Variants of a nanobody against a glutamine N5-methyltransferase

Target, glutamine N5-methyltransferase from Bifidobacterium (possibly a single domain of it): MAEIMTIKLGGRTNFVEEIPYGGGAKRSQYGWEEGMTEDQCWEAAQGWWRLEPGRAIRAKLALVLNNDSEVVAIGRIEGVVKGEDRLWLLGKQDATGYEQWLHKHVNRNRSQNPIAYFDEKRFVKPEDVTAETADIIIDDAKN
Starting binder, a nanobody numbered sequentially along its chain: QVQLQESGGGLVQPGGSLRLSCAASGTLIEYSYMGWYRQAPGKERELVASIGSSGSTSYAESVEGRFTISRDNVKNTLYLQMNSLKPEDTAMYYCRDYRTNSWGQGTQVTVSS

Every structure and every outcome described here was computed by a model; none was measured in an experiment.

The first variant put asparagine in place of Asp97 and tryptophan in place of Tyr98, both in CDR3, and together these were predicted to render the binder about as potent as the parent, here the starting design. Asp97 had no steady contact with the target, and neither did Asn97. Tyr98 had made a backbone hydrogen bond to target Arg27 and packed on Glu43; Trp98 packed on Met36, Gln40 and Glu43. Asn101, however, lost its hydrogen bonds to Glu18 and to the backbone of Lys26. The new aromatic contacts may have been offset by those losses. The parent stayed as it was.

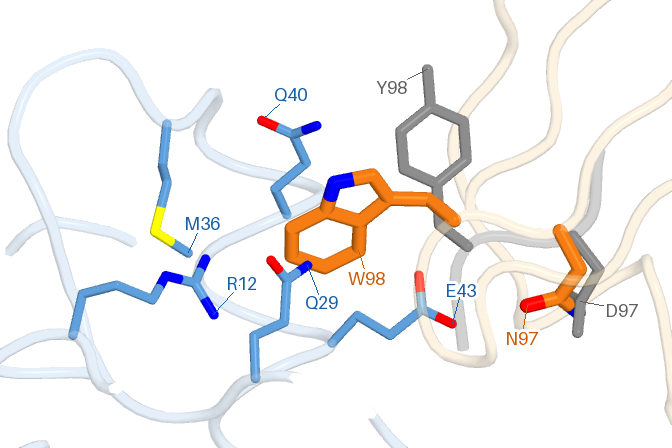
Asparagine in place of Asp97 and tryptophan in place of Tyr98, with old side chains in gray, new ones in orange and target residues, including Met36, Gln40 and Glu43, in blue. The close-ups each come from a single predicted structure, whose polar contacts are dashed; the text goes by what most predictions agree on, which may be fewer bonds.

Where phenylalanine replaced Tyr31 in CDR1 and glutamate replaced Ser54 in CDR2, the binder's affinity was predicted to fall sharply. In the parent, Tyr31 hydrogen-bonded to target Glu78 and packed on Glu78, Leu90, Gly91 and Lys92, while Ser54 hydrogen-bonded to Asp39 through both its backbone and its side chain. The model could not place the variant reliably. Phenylalanine lacks the hydroxyl of tyrosine, and glutamate brings a negative charge towards Asp39; either could have hurt. The parent was kept.

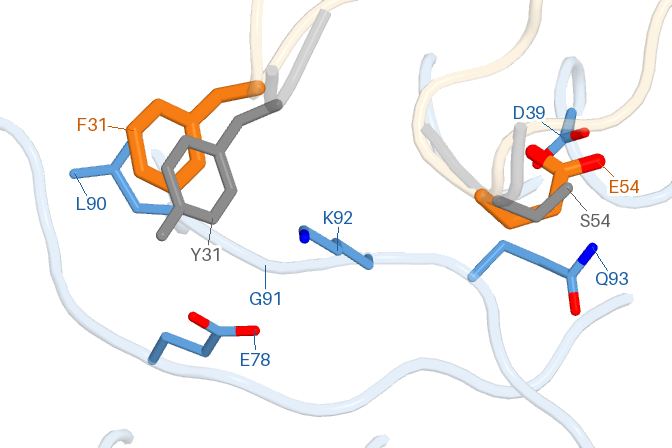
Phenylalanine in place of Tyr31 and glutamate in place of Ser54, laid onto the parent's pose near target Asp39, Glu78 and Lys92.

The complex between the target and a variant with valine in place of Tyr31 and alanine in place of Ser56 was predicted to be far weaker than the parent's. Ser56, in CDR2, had made only marginal contact with target Asp39, whereas Tyr31 held the broad contact with Glu78, Leu90, Gly91 and Lys92. Again no dependable pose emerged. Valine offers neither an aromatic ring nor a hydroxyl, so the change at position 31 seems the likelier cause, though the pair was not separated here. The parent was unchanged.

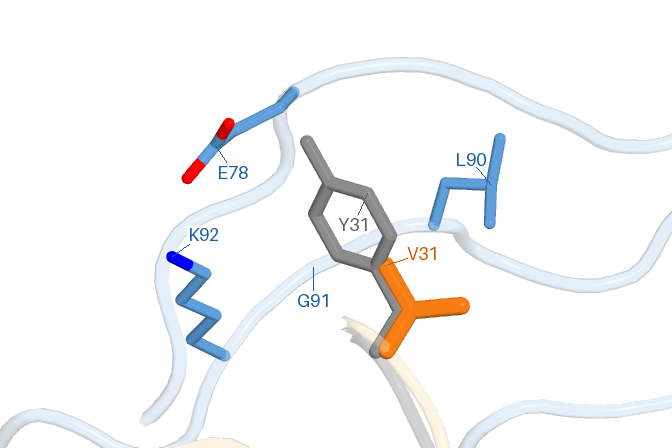
Valine in place of Tyr31, laid onto the parent's pose beside target Glu78, Leu90, Gly91 and Lys92.

A variant with serine in place of Gly52 and arginine in place of Ser56, both in CDR2, was estimated to have an affinity far below the parent's. Each original residue had only grazed target Asp39, and the model gave no trustworthy position for the replacements. Arginine's positive charge might have been expected to suit Asp39, so the contacts do not explain the loss; the added bulk at two small positions is one possibility. Neither mutation was carried forward.

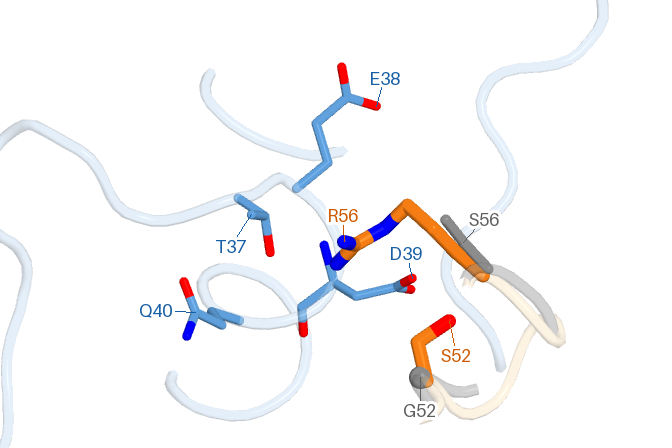
Serine in place of Gly52 and arginine in place of Ser56, laid onto the parent's pose near target Thr37, Glu38, Asp39 and Gln40.

The variant with asparagine in place of Ser54 was predicted to lose a great deal of affinity. This was a single mutation, so the result belongs to position 54 alone. Ser54 had hydrogen-bonded to target Asp39 through backbone and side chain and had packed on Gln93; with asparagine the pose was no longer reliable. Asparagine is also polar, which suggests that its larger size, rather than a lack of hydrogen-bonding groups, was the difficulty. The parent remained in place.

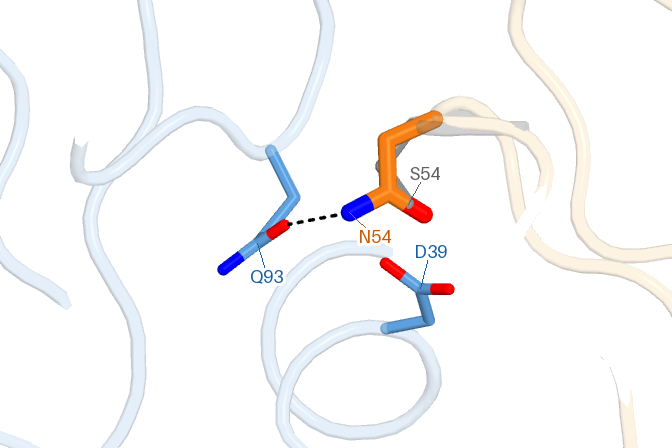
Asparagine in place of Ser54, shown with target Asp39 and Gln93.

Asparagine in place of Tyr33 in CDR1, together with histidine in place of Ser54, was predicted to render the binder far less potent than the parent. Tyr33 had packed on target Asp39, Gln40 and Glu43, next to the ground covered by Ser54. The model found no convincing arrangement for the pair. Asparagine gives up the aromatic surface of tyrosine, and histidine is much bulkier than serine, but this variant cannot apportion the damage. The parent carried on unaltered.

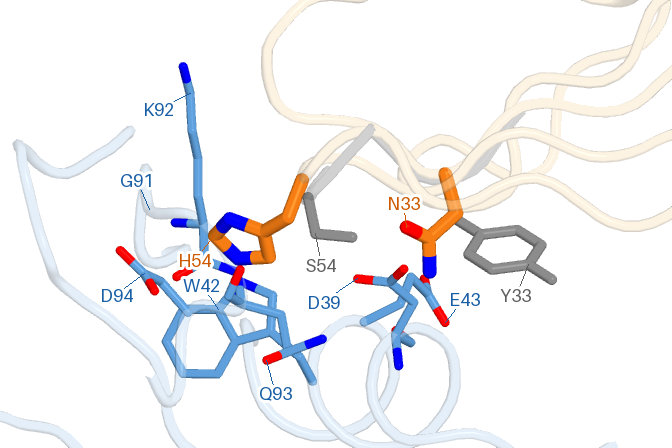
Asparagine in place of Tyr33 and histidine in place of Ser54, laid onto the parent's pose near target Asp39, Glu43 and Gln93.

Where lysine replaced Ser58, near CDR2, and glycine replaced Thr100 in CDR3, the binder's affinity was predicted to climb. Position 58 had no steady target contact before or after. Thr100 had lightly touched Ala25, and Gly100 made similarly light contact with Tyr21, Ala25 and Lys26. Two hydrogen bonds elsewhere even disappeared: that from the backbone of Tyr98 to Arg27, and that from Asn101 to the backbone of Lys26. The contacts therefore do not account for the gain, and the two mutations were not tested apart. This variant became the new parent.

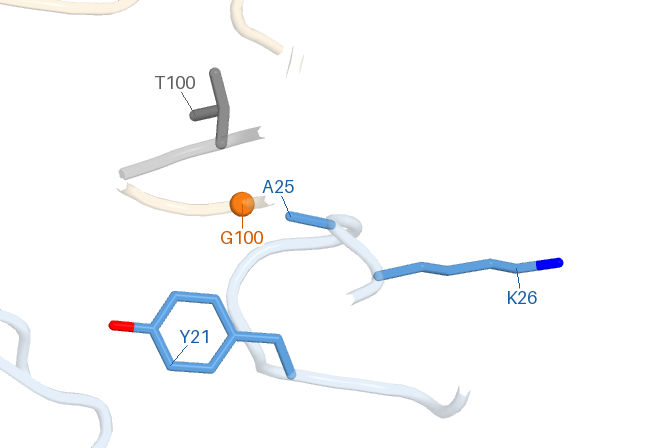
Glycine in place of Thr100, with target Tyr21, Ala25 and Lys26.

The complex between the target and a variant with tyrosine in place of Ser53 in CDR2 and phenylalanine in place of Arg99 in CDR3 was predicted to be much weaker than the parent's. Ser53 had packed on target Lys92 and hydrogen-bonded to the backbone of Gln93, while Arg99 had packed on Trp88. No reliable pose was obtained. Tyrosine is far larger than serine, and phenylalanine removes arginine's charge; which mattered more remains open. The parent was retained.

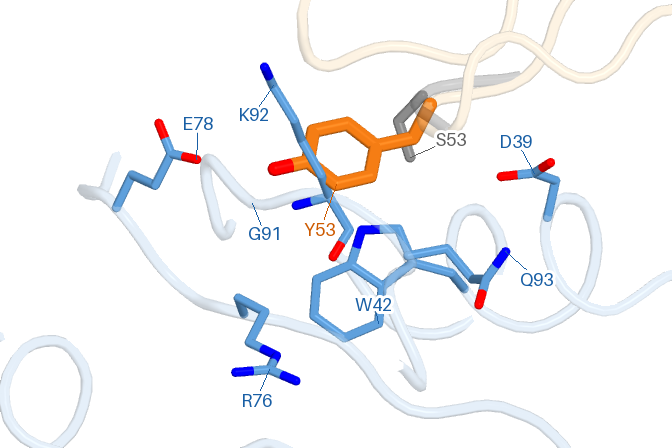
Tyrosine in place of Ser53, laid onto the parent's pose near target Asp39, Lys92 and Gln93.

The variant with tryptophan in place of Tyr98, this time without a change at Asp97, was estimated to have a higher affinity than the parent. Tyr98 had packed on target Glu43; Trp98 packed on Met36 and Gln40 instead, and the backbone of Tyr33 gained a hydrogen bond to Glu43. There were costs: Arg99 left Trp88 and came near the like-charged Arg27, and Asp97 came near Glu43. The larger aromatic surface against Met36 probably outweighed them. Trp98 was carried forward.

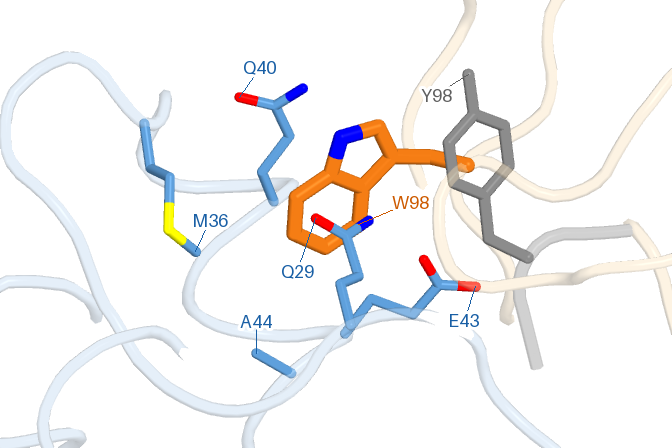
Tryptophan in place of Tyr98, with target Met36, Gln40 and Glu43.

The variant with alanine in place of Ser53 was predicted to lose much of its affinity. Here the model did give a pose, so the contacts can be compared. Ala53 still packed on target Lys92, but the side-chain hydrogen bond to the backbone of Gln93 was gone, and Ser54 no longer packed on Gln93. Leu28 gained packing on Leu90, evidently without making up the difference. The likeliest reason is the missing hydroxyl of serine. The parent kept Ser53.

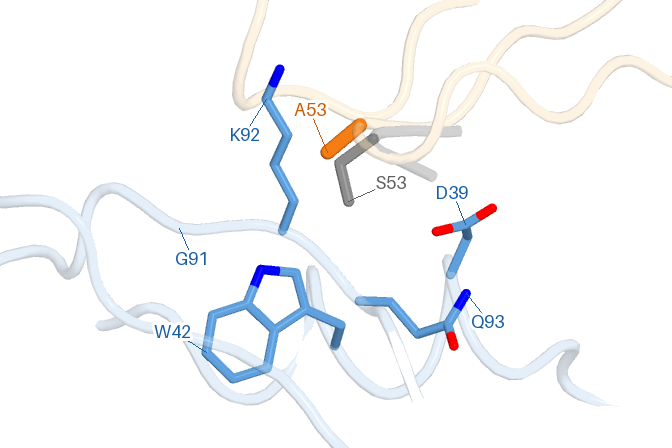
Alanine in place of Ser53, with target Asp39, Lys92 and Gln93.

Isoleucine in place of Tyr31 was predicted to render the binder far less potent than the parent. In this parent, Tyr31 hydrogen-bonded to target Glu78, made a backbone hydrogen bond to Gln46, and packed on Glu78, Trp88, Leu90, Gly91 and Lys92. The model had no confidence in where the isoleucine variant sat. As the only mutation, it ties the loss to position 31: a greasy side chain of fair size was no substitute, probably because it cannot hydrogen-bond to Glu78. Tyr31 stayed.

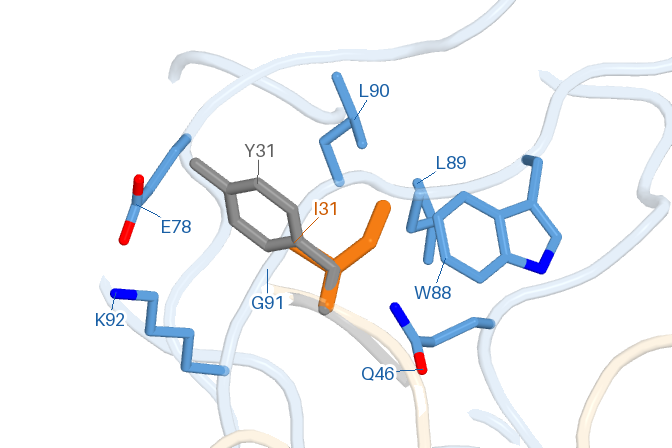
Isoleucine in place of Tyr31, laid onto the parent's pose near target Gln46, Glu78, Trp88 and Leu90.

Where isoleucine replaced Ser53 and tryptophan replaced Arg96 in CDR3, the binder's affinity was predicted to drop steeply. Arg96 had no steady contact with the target, while Ser53 had its packing on Lys92 and its hydrogen bond to the backbone of Gln93. The pose was unreliable. Isoleucine cannot make that hydrogen bond and is bulkier than serine, which may explain much of the loss, although a contribution from Trp96 cannot be excluded. The parent was left alone.

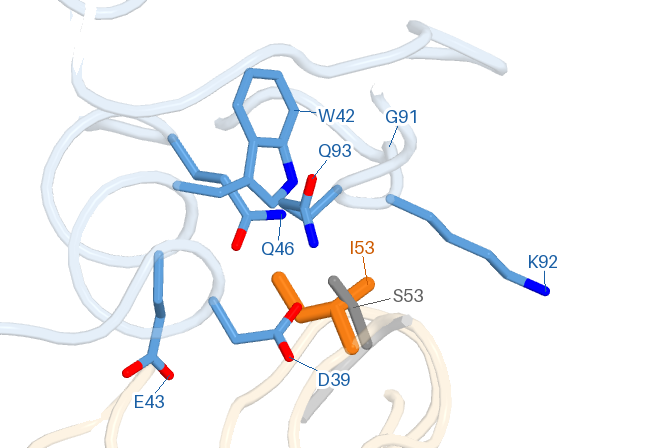
Isoleucine in place of Ser53, laid onto the parent's pose near target Asp39, Lys92 and Gln93.

The complex between the target and a variant with alanine in place of Ser56 and threonine in place of Asn101 in CDR3 was predicted to be tighter than the parent's. Ala56, like Ser56, only brushed target Asp39. Asn101 had packed on Glu18 and Lys26 and hydrogen-bonded to the backbone of Lys26; Thr101 hydrogen-bonded to Glu18 and packed on Glu18, Arg27 and Ser28. Nearby, Asp97 formed a salt bridge with Arg27, and Val2 packed on Gly24 and Ala25. These new contacts around CDR3 plausibly account for the gain, though the mutations were not separated. Both entered the new parent.

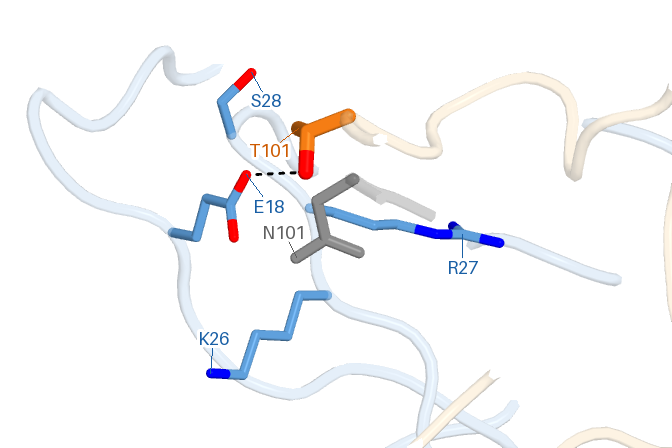
Threonine in place of Asn101, with target Glu18, Lys26, Arg27 and Ser28.

A variant with serine in place of Thr27 in CDR1 and arginine in place of Ser54 was estimated to have an affinity far lower than the parent's. Thr27 had paired backbone to backbone with target Gly23, and Ser54 had its usual hydrogen bonds to Asp39. No dependable pose resulted. Arginine's charge should complement Asp39, so its bulk is the more plausible problem, with any effect of Ser27 unresolved. The parent was not replaced.

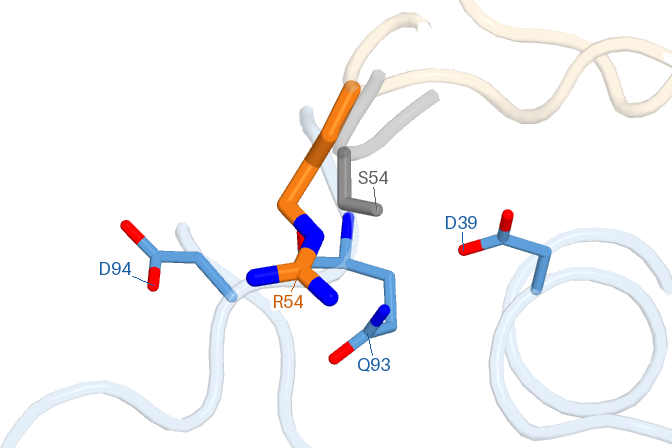
Arginine in place of Ser54, with target Asp39, Gln93 and Asp94.

The variant with tyrosine in place of Trp98 and aspartate in place of Thr101 was predicted to lose affinity plainly, though not drastically. Tyr98 regained the backbone hydrogen bond to target Arg27 and packed on Glu43, but the packing on Met36 and Gln40 was gone. Asp101 sat close to Glu18, where Thr101 had hydrogen-bonded, and the Asp97 salt bridge with Arg27 was lost. Two negative charges in proximity probably contributed. The parent stood.

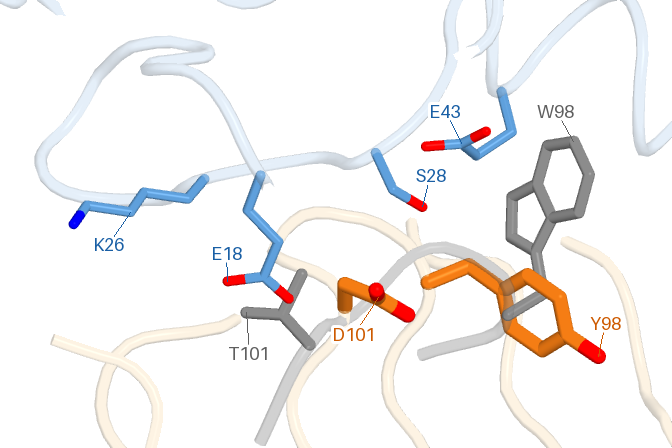
Aspartate in place of Thr101 and tyrosine in place of Trp98, with target Glu18, Lys26, Ser28 and Glu43.

The best design overall was therefore the parent of that comparison, carrying Ala56, Lys58, Trp98, Gly100 and Thr101, and predicted to bind far better than the starting design: QVQLQESGGGLVQPGGSLRLSCAASGTLIEYSYMGWYRQAPGKERELVASIGSSGATKYAESVEGRFTISRDNVKNTLYLQMNSLKPEDTAMYYCRDWRGTSWGQGTQVTVSS

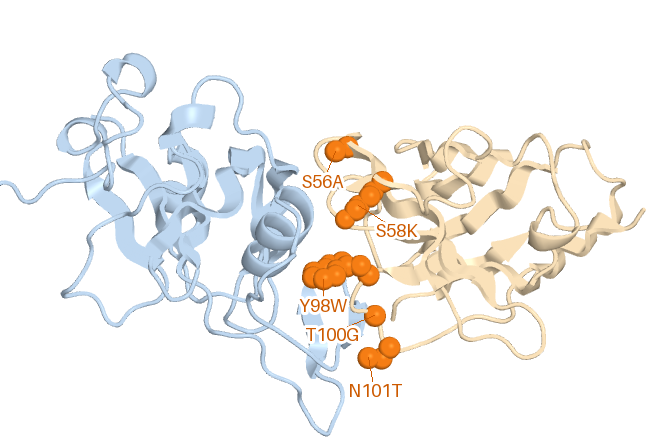
The whole final complex, with the target in pale blue, the binder in pale orange and the side chains that differ from the start as orange spheres.

Taken together, the predictions favor a binder that keeps its CDR1 and CDR2 contacts intact and adjusts CDR3. Position 31 wants tyrosine, which combines an aromatic ring with a hydroxyl for target Glu78; isoleucine alone failed, and phenylalanine and valine failed in company. Position 53 wants serine, small and able to hydrogen-bond to the backbone of Gln93, since even alanine was costly. Position 54 also wants serine beside Asp39: asparagine alone was heavily penalized, and glutamate, histidine and arginine fared no better in pairs, so larger side chains are best avoided whatever their charge. Tyr33 is probably worth keeping for its packing on Asp39, Gln40 and Glu43, though it was never tested alone.

In CDR3, position 98 favors the broad aromatic surface of tryptophan against Met36 and Gln40. Position 101 appears to suit a small, uncharged, polar side chain such as threonine near Glu18, and an acid there looks unwise, although both lessons come from paired mutations. Asp97 is worth keeping for its predicted salt bridge with Arg27. Alanine at 56, lysine at 58 and glycine at 100 were accepted within improved variants, but their separate contributions are unknown.